# Nanobody recognition of a TfoX N-terminal domain-containing protein

The target is a TfoX N-terminal domain-containing protein from an Anaerolineales bacterium: MGDKKTNSAYEIGEALLKTLSVVGDVNGRKMFGGYGIFEDGAMFALVSSKGDIHFKVGDSNRAKYEAAGSKQFHHMPYFQLPEAIYQEDDDLFAWAKESIAIAHATKKKKK

Starting nanobody, numbered sequentially: QVQLQESGGGLVQPGGSLRLSCAASGTISLLDLRGWYRQAPGKERELVASITRDGTANYAESVEGRFTISRDNVKNTLYLQMNSLKPEDTAMYYCRDLILQSWGQGTQVTVSS

Predicted structure:
């Protein structure tokens, strides 16, 4: 289902999972030709079949993704991570923690 | 932006060995994944091997046991040691930064009598 030319979602996902292991109890699984990344059972990131990294977005963090020109993954609350954030370790972790908090808040809203 | 430059390709007999190198510009962040791809005539480009910053490697089934990917983070250089080469390994080999989605220019490997 992914881009045949550069289908690397699993490898990119595994690398992202390993890098983000310091921010929580993270694990991953293959999904829809891509890779989903969870923290304590809540999905907060995904790698698309084209290898693009997306983080979960809510009202609190949407503005900076939109200001960076990030594309939304289909119609889901996941936006492409700006390239500049990959290059700054502290920013990568901070943005991941925001998405983790949003994922847990969304998961628990009925309880 | 990262610049990638491959070297080490050439003509070799079946059973022979080659070592490819890929020098990269810039610095290495924690989220870093490098790899080698190849494209044989008439075929699509395929992942051969990948390696994380800390050295965790993954290989295509067709090269497992024969090829070894490694990296030198001080020199910011990626390597591919290719042993027991077969005619089927003939291809243009490309270095790639999978996170930044950058490609090198390619180096030709030809395995022929």
């Amino acid at each position: 289902m992914g881009d045949k030319k550069t289908n690397s979602a699993y490898e990119i996902g595994e690398a992202l999972l390993k890098t983000l292991s310091v921010v929580g109890d993270v694990n991953g699984r293959k999904m829809f030709g891509g890779y989903g990344i969870f923290e304590d059972g809540a999905m907060f990131a995904l790698v698309s079949s084209k290898g693009d990294i997306h983080f979960k977005v809510g009202d609190s963090n949407r503005a900076k993704y939109e200001a960076a020109g990030s594309k939304q993954f289909h119609h889901m609350p996941y936006f492409q991570l700006p390239e500049a954030i990959y290059q700054e370790d502290d920013d990568l972790f901070a943005w991941a923690k925001e998405s983790i908090a949003i994922a847990h808040a969304t998961k628990k809203k009925k309880k | 932006q990262v610049q990638l430059q491959e070297s080490g390709g050439g003509l070799v007999q079946p059973g022979g060995s080659l070592r490819l190198s890929c020098a990269a510009s810039g610095t290495i962040s924690l989220l870093d994944l490098r790899g080698w791809y190849r494209q044989a005539p008439g075929k699509e480009r395929e992942l051969v091997a990948s390696i994380t910053r800390d050295g965790t490697a993954n290989y295509a089934e067709s090269v497992e046991g024969r090829f070894t990917i490694s990296r030198d983070n001080v020199k910011n250089t990626l390597y591919l040691q290719m042993n027991s080469l077969k005619p089927e390994d003939t291809a243009m080999y490309y270095c790639r930064d999978l996170i930044l989605q950058s490609w090198g220019q390619g180096t030709q490997v030809t395995v022929s009598s």

Every structure and binding outcome described here comes from computation, not experiment.

## S29T+R96L+L98I

In silico, the affinity of S29T+R96L+L98I falls far below that of the starting design, which remains the incumbent. Binder Thr29 still meets target Gln87, and Ile98 settles against target Ile12. However, binder position 96 loses its faint contact with target Thr6 and Ser8, and Gln101 loses its hydrogen bond to target Asp52. No single change can be blamed.

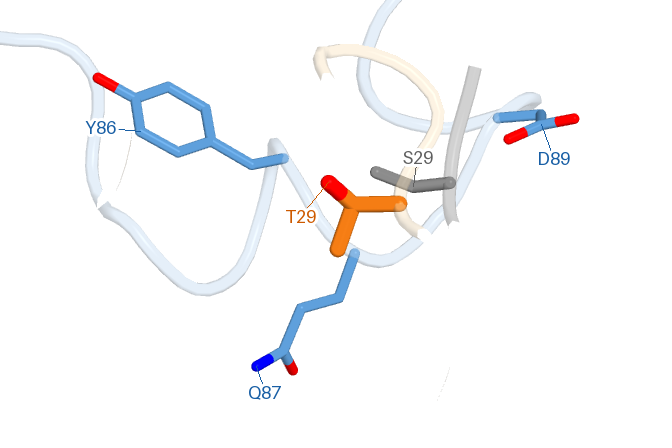
S29T, with the old side chain gray, the new one orange, and target Tyr86, Gln87 and Asp89 blue. In every panel, a dashed line is a polar contact in that particular model; a bond that most other predictions lack is treated as absent in the text.

## L30G

Versus the incumbent, L30G is predicted to be the weaker binder. This CDR1 position keeps its backbone hydrogen bond to target Asp89, but glycine cannot reproduce leucine's packing against target Asp89 and Phe93. New contacts elsewhere, including a salt bridge from binder Arg53 to Asp89, apparently fail to compensate.

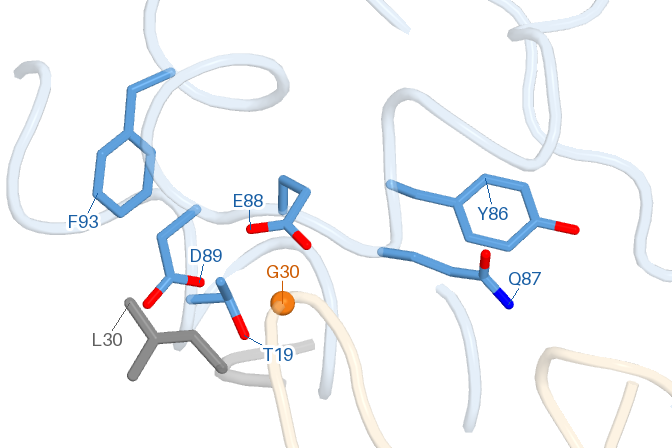
L30G beside target Thr19, Asp89 and Phe93.

## L31D+L100I

L31D+L100I is predicted to strongly disfavor complex formation, and the mutant cannot be placed reliably on the target. In the incumbent, Leu31 nestles among target Ala15, Leu16, Thr19 and Leu92, while Leu100 lies against target Glu83 and Tyr86. Putting a carboxylate into Leu31's largely nonpolar site is a plausible cause, though L100I may contribute.

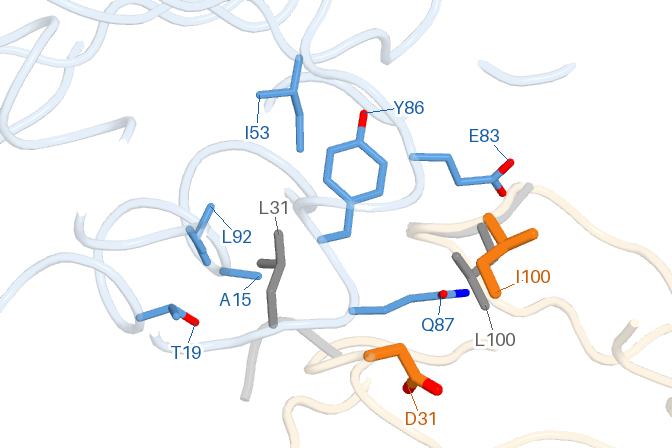
L31D+L100I laid onto the incumbent's pose, with target Ala15, Thr19, Glu83, Tyr86 and Leu92.

## N58K

For N58K, we would expect stronger binding than the incumbent's. Asn58 in CDR2 has no lasting partner, whereas the longer, positively charged lysine forms a salt bridge with target Glu14, which probably explains the gain. Binder Trp103 also comes to rest against target Thr6. This mutant becomes the incumbent.

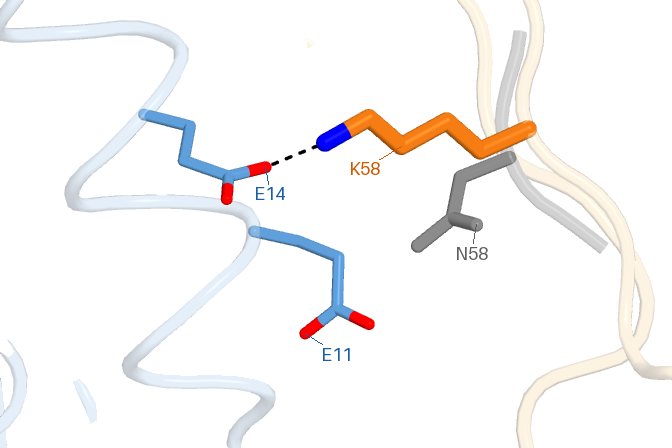
N58K beside target Glu11 and Glu14.

## L100R

The computed affinity of L100R is on par with the incumbent's. In CDR3, leucine's packing against target Glu83 and Tyr86 gives way to a salt bridge with Glu83. Nearby, binder Ile99 replaces Leu98 against target Ile12. Gains and losses seem to cancel, and the incumbent stays.

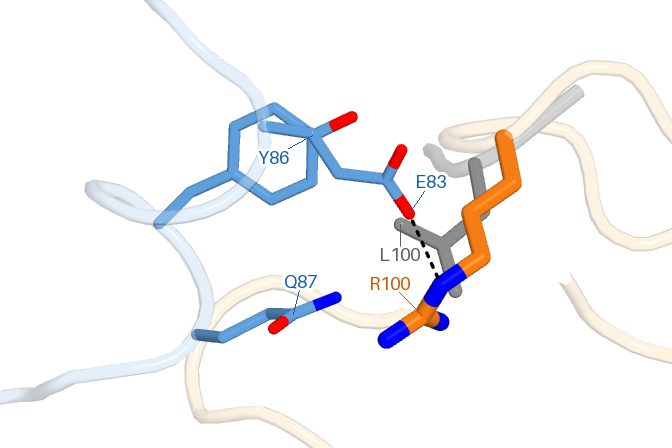
L100R beside target Glu83, Tyr86 and Gln87.

## Q101G

Against the incumbent, Q101G is modelled as the weaker binder. Gln101 in CDR3 hydrogen-bonds to target Asp52 and the backbone of target Gly51. Glycine keeps neither interaction, suggesting that the side-chain amide is a useful link to this target strand.

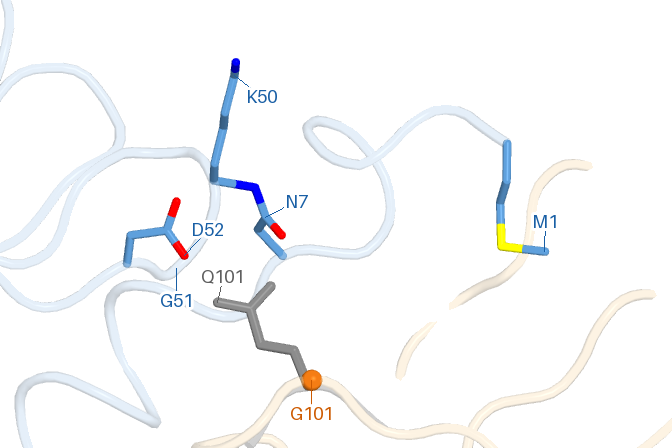
Q101G beside target Lys50, Gly51 and Asp52.

## R53Y+L100R

R53Y+L100R is predicted to favor complex formation, and both changes are carried forward. Binder Arg100 forms a salt bridge with target Glu83 and a hydrogen bond to target Gln87, while the backbone of binder Leu30 gains a hydrogen bond to target Thr19.

Neither arginine nor tyrosine at binder position 53 engages the target consistently. Yet L100R alone makes no clear difference, so R53Y appears to help indirectly, perhaps only together with Arg100.

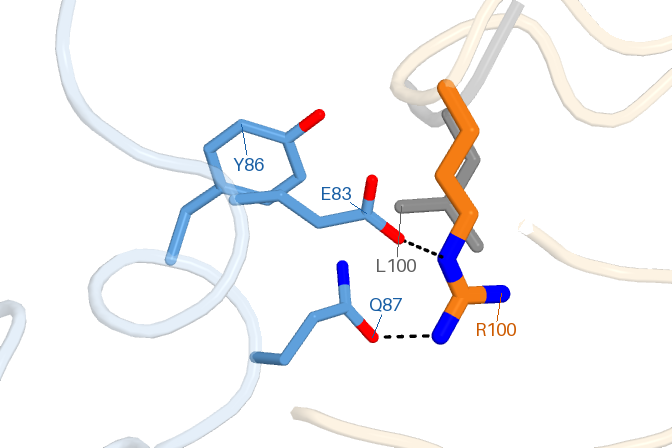
The L100R change of this mutant, with target Glu83, Tyr86 and Gln87.

## S29G+L30S+L98T

For S29G+L30S+L98T, we would expect much weaker binding than the incumbent's. Binder position 29 loses its hydrogen bond to the target's Tyr86 backbone and its packing against Gln87. Ser30 adds a hydrogen bond to target Asp89 but gives up leucine's packing against target Asp89 and Phe93, while Thr98 contacts target Ile12. The result echoes L30G, although the changes are not separated here.

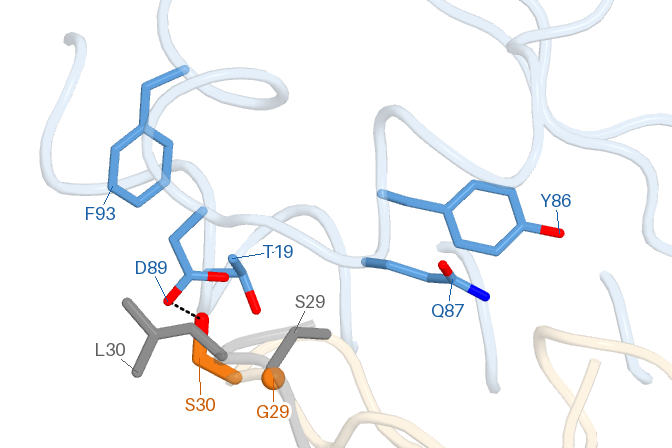
L30S and S29G beside target Tyr86, Gln87, Asp89 and Phe93.

## T27N+L33V+R96S

In silico, the affinity of T27N+L33V+R96S declines sharply from the incumbent's. Leu33 in CDR1 covers target Glu11, Ile12 and Ala15, whereas the shorter valine only grazes Ala15. Binder Ser96 lacks arginine's hydrogen bond to the target's Thr6 backbone, and position 27 has no regular partner in either form. Poorer coverage of the target helix may account for part of the decline.

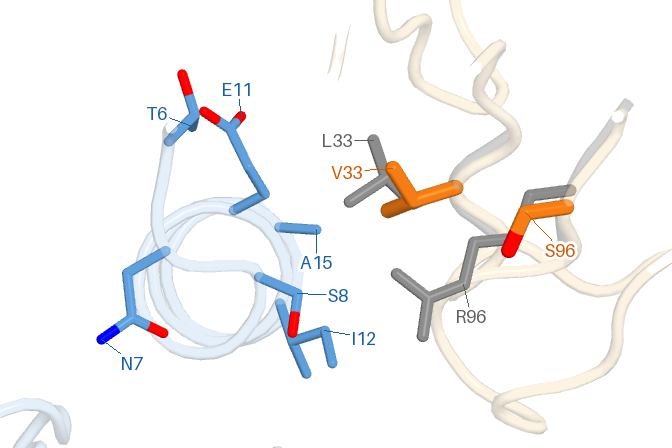
L33V and R96S beside target Thr6, Glu11, Ile12 and Ala15.

## S29G+R34K+T52L

Versus the incumbent, S29G+R34K+T52L is predicted to be the stronger binder, and it takes over. In CDR2, Thr52 only brushes target Lys18, but leucine lies against both Ala15 and Lys18. Binder Gly29 gives up serine's hydrogen bond to target Tyr86, and position 34 stays unengaged. Added nonpolar contact at position 52 is the most visible explanation, though T52L is not tested alone.

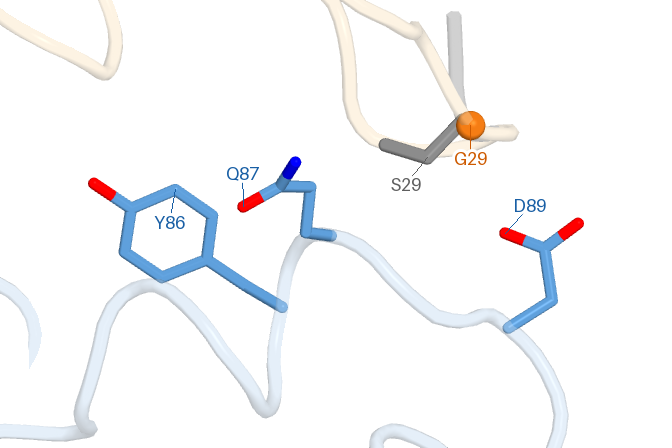
S29G beside target Tyr86, Gln87 and Asp89.

## L33I+L52Y

L33I+L52Y is expected to disfavor complex formation. Binder Ile33 keeps the contacts with target Glu11 and Ala15, and Tyr52 extends its reach to target Glu14. However, binder Thr56 loses its hydrogen bond to target Lys18, Leu47 leaves target Glu11, and Glu44 approaches the like-charged target Asp3. The new side-chain shapes may shift the fit of their neighbors.

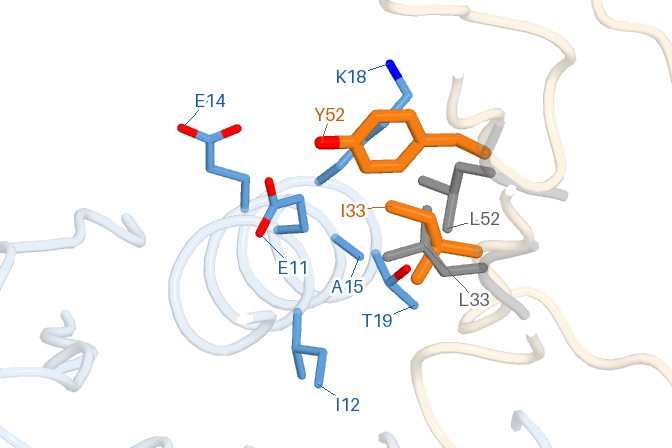
L52Y and L33I beside target Glu11, Glu14, Ala15 and Lys18.

## R96T

For R96T, we would expect binding on par with the incumbent's. Threonine drops the hydrogen bond from CDR3 Arg96 to the backbone of target Thr6, apparently at little cost. This suggests that losing that bond is not the main problem in T27N+L33V+R96S. Arg96 is retained.

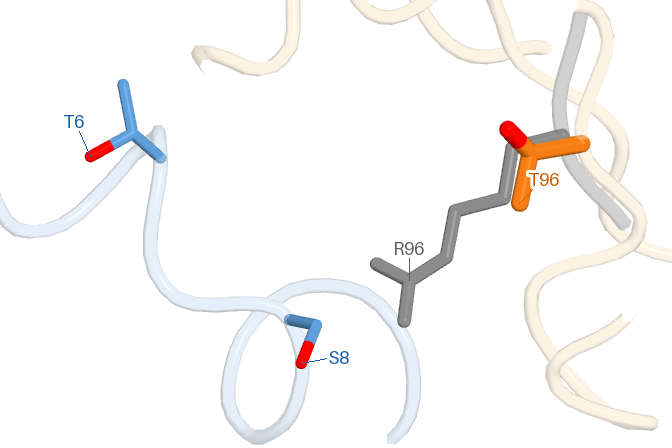
R96T beside target Thr6 and Ser8.

## L31F

The computed affinity of L31F roughly matches the incumbent's. Phenylalanine keeps leucine's contacts with target Ala15, Leu16, Thr19 and Leu92, and also reaches target Ile53 and Tyr86. The site seems to accept a larger hydrophobic group without rewarding it, and Leu31 stays.

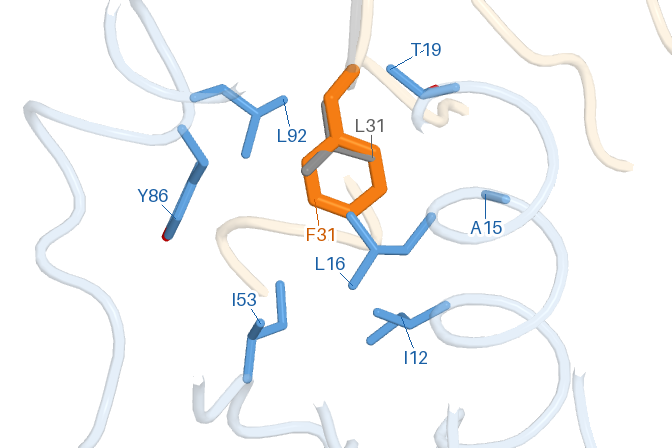
L31F among target Ala15, Leu16, Thr19, Ile53, Tyr86 and Leu92.

## G29N

Compared with the incumbent, G29N is predicted to bind about equally well. Binder Gly29 only skims target Gln87 and Asp89, whereas asparagine rests against Gln87 and hydrogen-bonds to the target's Tyr86 backbone. That bond may merely replace one with water. The change is not kept.

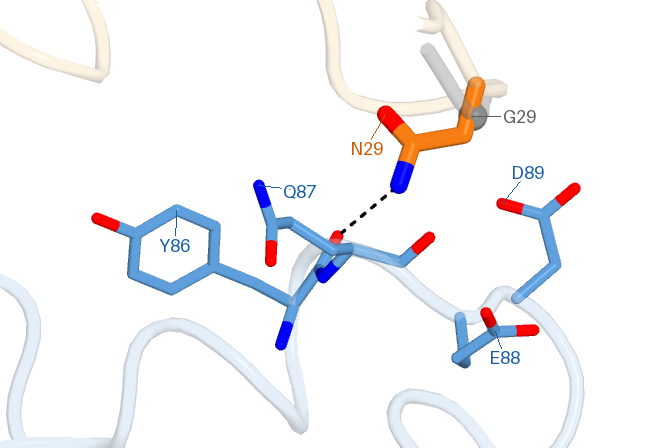
G29N beside target Tyr86, Gln87 and Asp89.

## L52E+L98V+I99N

L52E+L98V+I99N is predicted to strongly disfavor complex formation, and no dependable binding geometry emerges. In the incumbent, Leu52 covers target Ala15 and Lys18, Ile99 spans target Ile12 and Tyr86, and Leu98 makes only glancing contact. Charged or polar groups at positions 52 and 99 plausibly spoil nonpolar packing, but the share of each change is unknown.

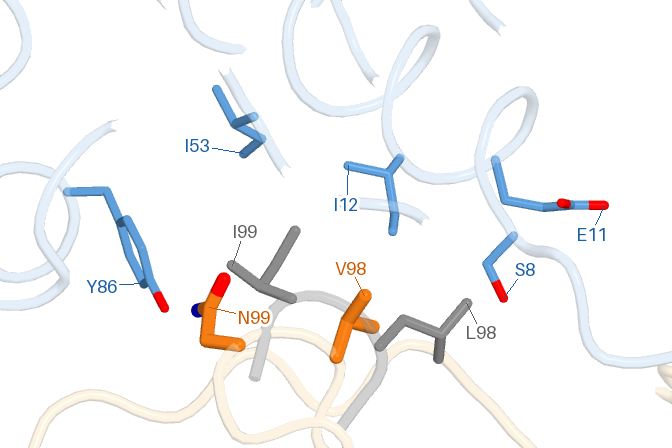
I99N and L98V laid onto the incumbent's pose, with target Ser8, Glu11, Ile12 and Tyr86.

## G29S

For G29S, we would expect binding comparable to the incumbent's, and Gly29 stays. Restoring serine recovers the hydrogen bond to the target's Tyr86 backbone and the packing against Gln87, with no evident benefit. This reversion implies that the gain from S29G+R34K+T52L comes from T52L, R34K or both.

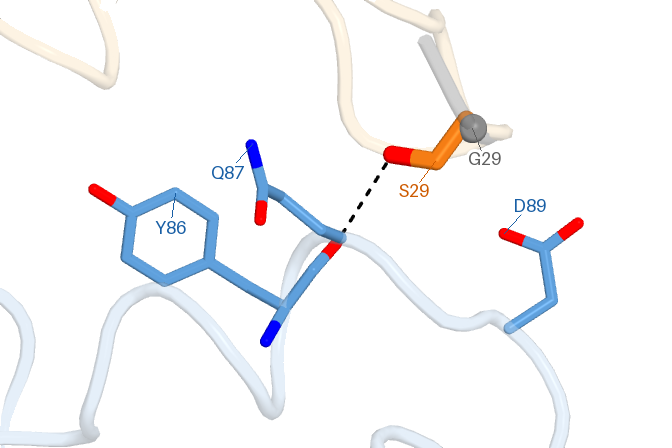
G29S beside target Tyr86, Gln87 and Asp89.

## What the target wants from a binder

The best design is S29G+R34K+T52L+R53Y+N58K+L100R. It has a confidently modelled interface and is predicted to bind far better than the starting nanobody.

Final sequence: QVQLQESGGGLVQPGGSLRLSCAASGTIGLLDLKGWYRQAPGKERELVASILYDGTAKYAESVEGRFTISRDNVKNTLYLQMNSLKPEDTAMYYCRDLIRQSWGQGTQVTVSS

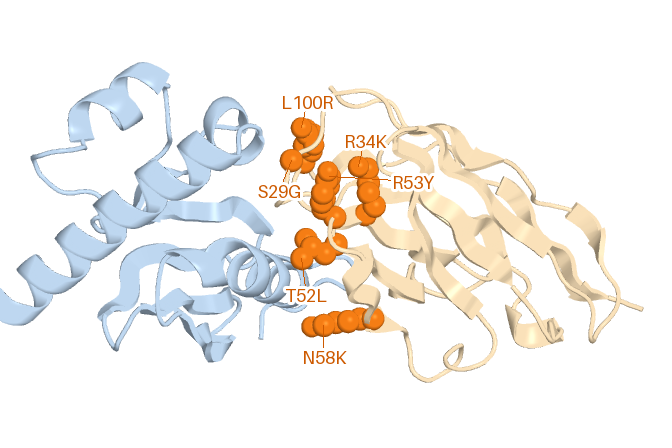
The final complex, with the target pale blue, the binder pale orange and side chains that differ from the start as orange spheres.

The predictions favor hydrophobic side chains against the target's helices. Binder Leu30 covers target Phe93, and leucine or phenylalanine at position 31 fills the site around target Leu16 and Leu92. Leucines at binder positions 33 and 52 flank target Ala15, while Ile99 bridges target Ile12 and Tyr86.

Around this core, they favor complementary polar groups: Gln101 for target Gly51 and Asp52, and lysine at position 58. That lysine pairs with target Glu14 when introduced, although the salt bridge is not among the final contacts. Binder Asp54 and Thr56 engage target Lys18 but are never varied. Arg100 pairs with target Glu83, yet brings a predicted gain only alongside Tyr53.

Binder position 29 accepts glycine, serine or asparagine, and position 96 accepts threonine, so an extra hydrogen bond need not improve a design. The predictions argue against removing the side chains of Leu30 or Gln101. On the less certain evidence of combined changes, they also disfavor charged or polar replacements at positions 31, 52 and 99, β-branched residues at 33, and tyrosine at 52.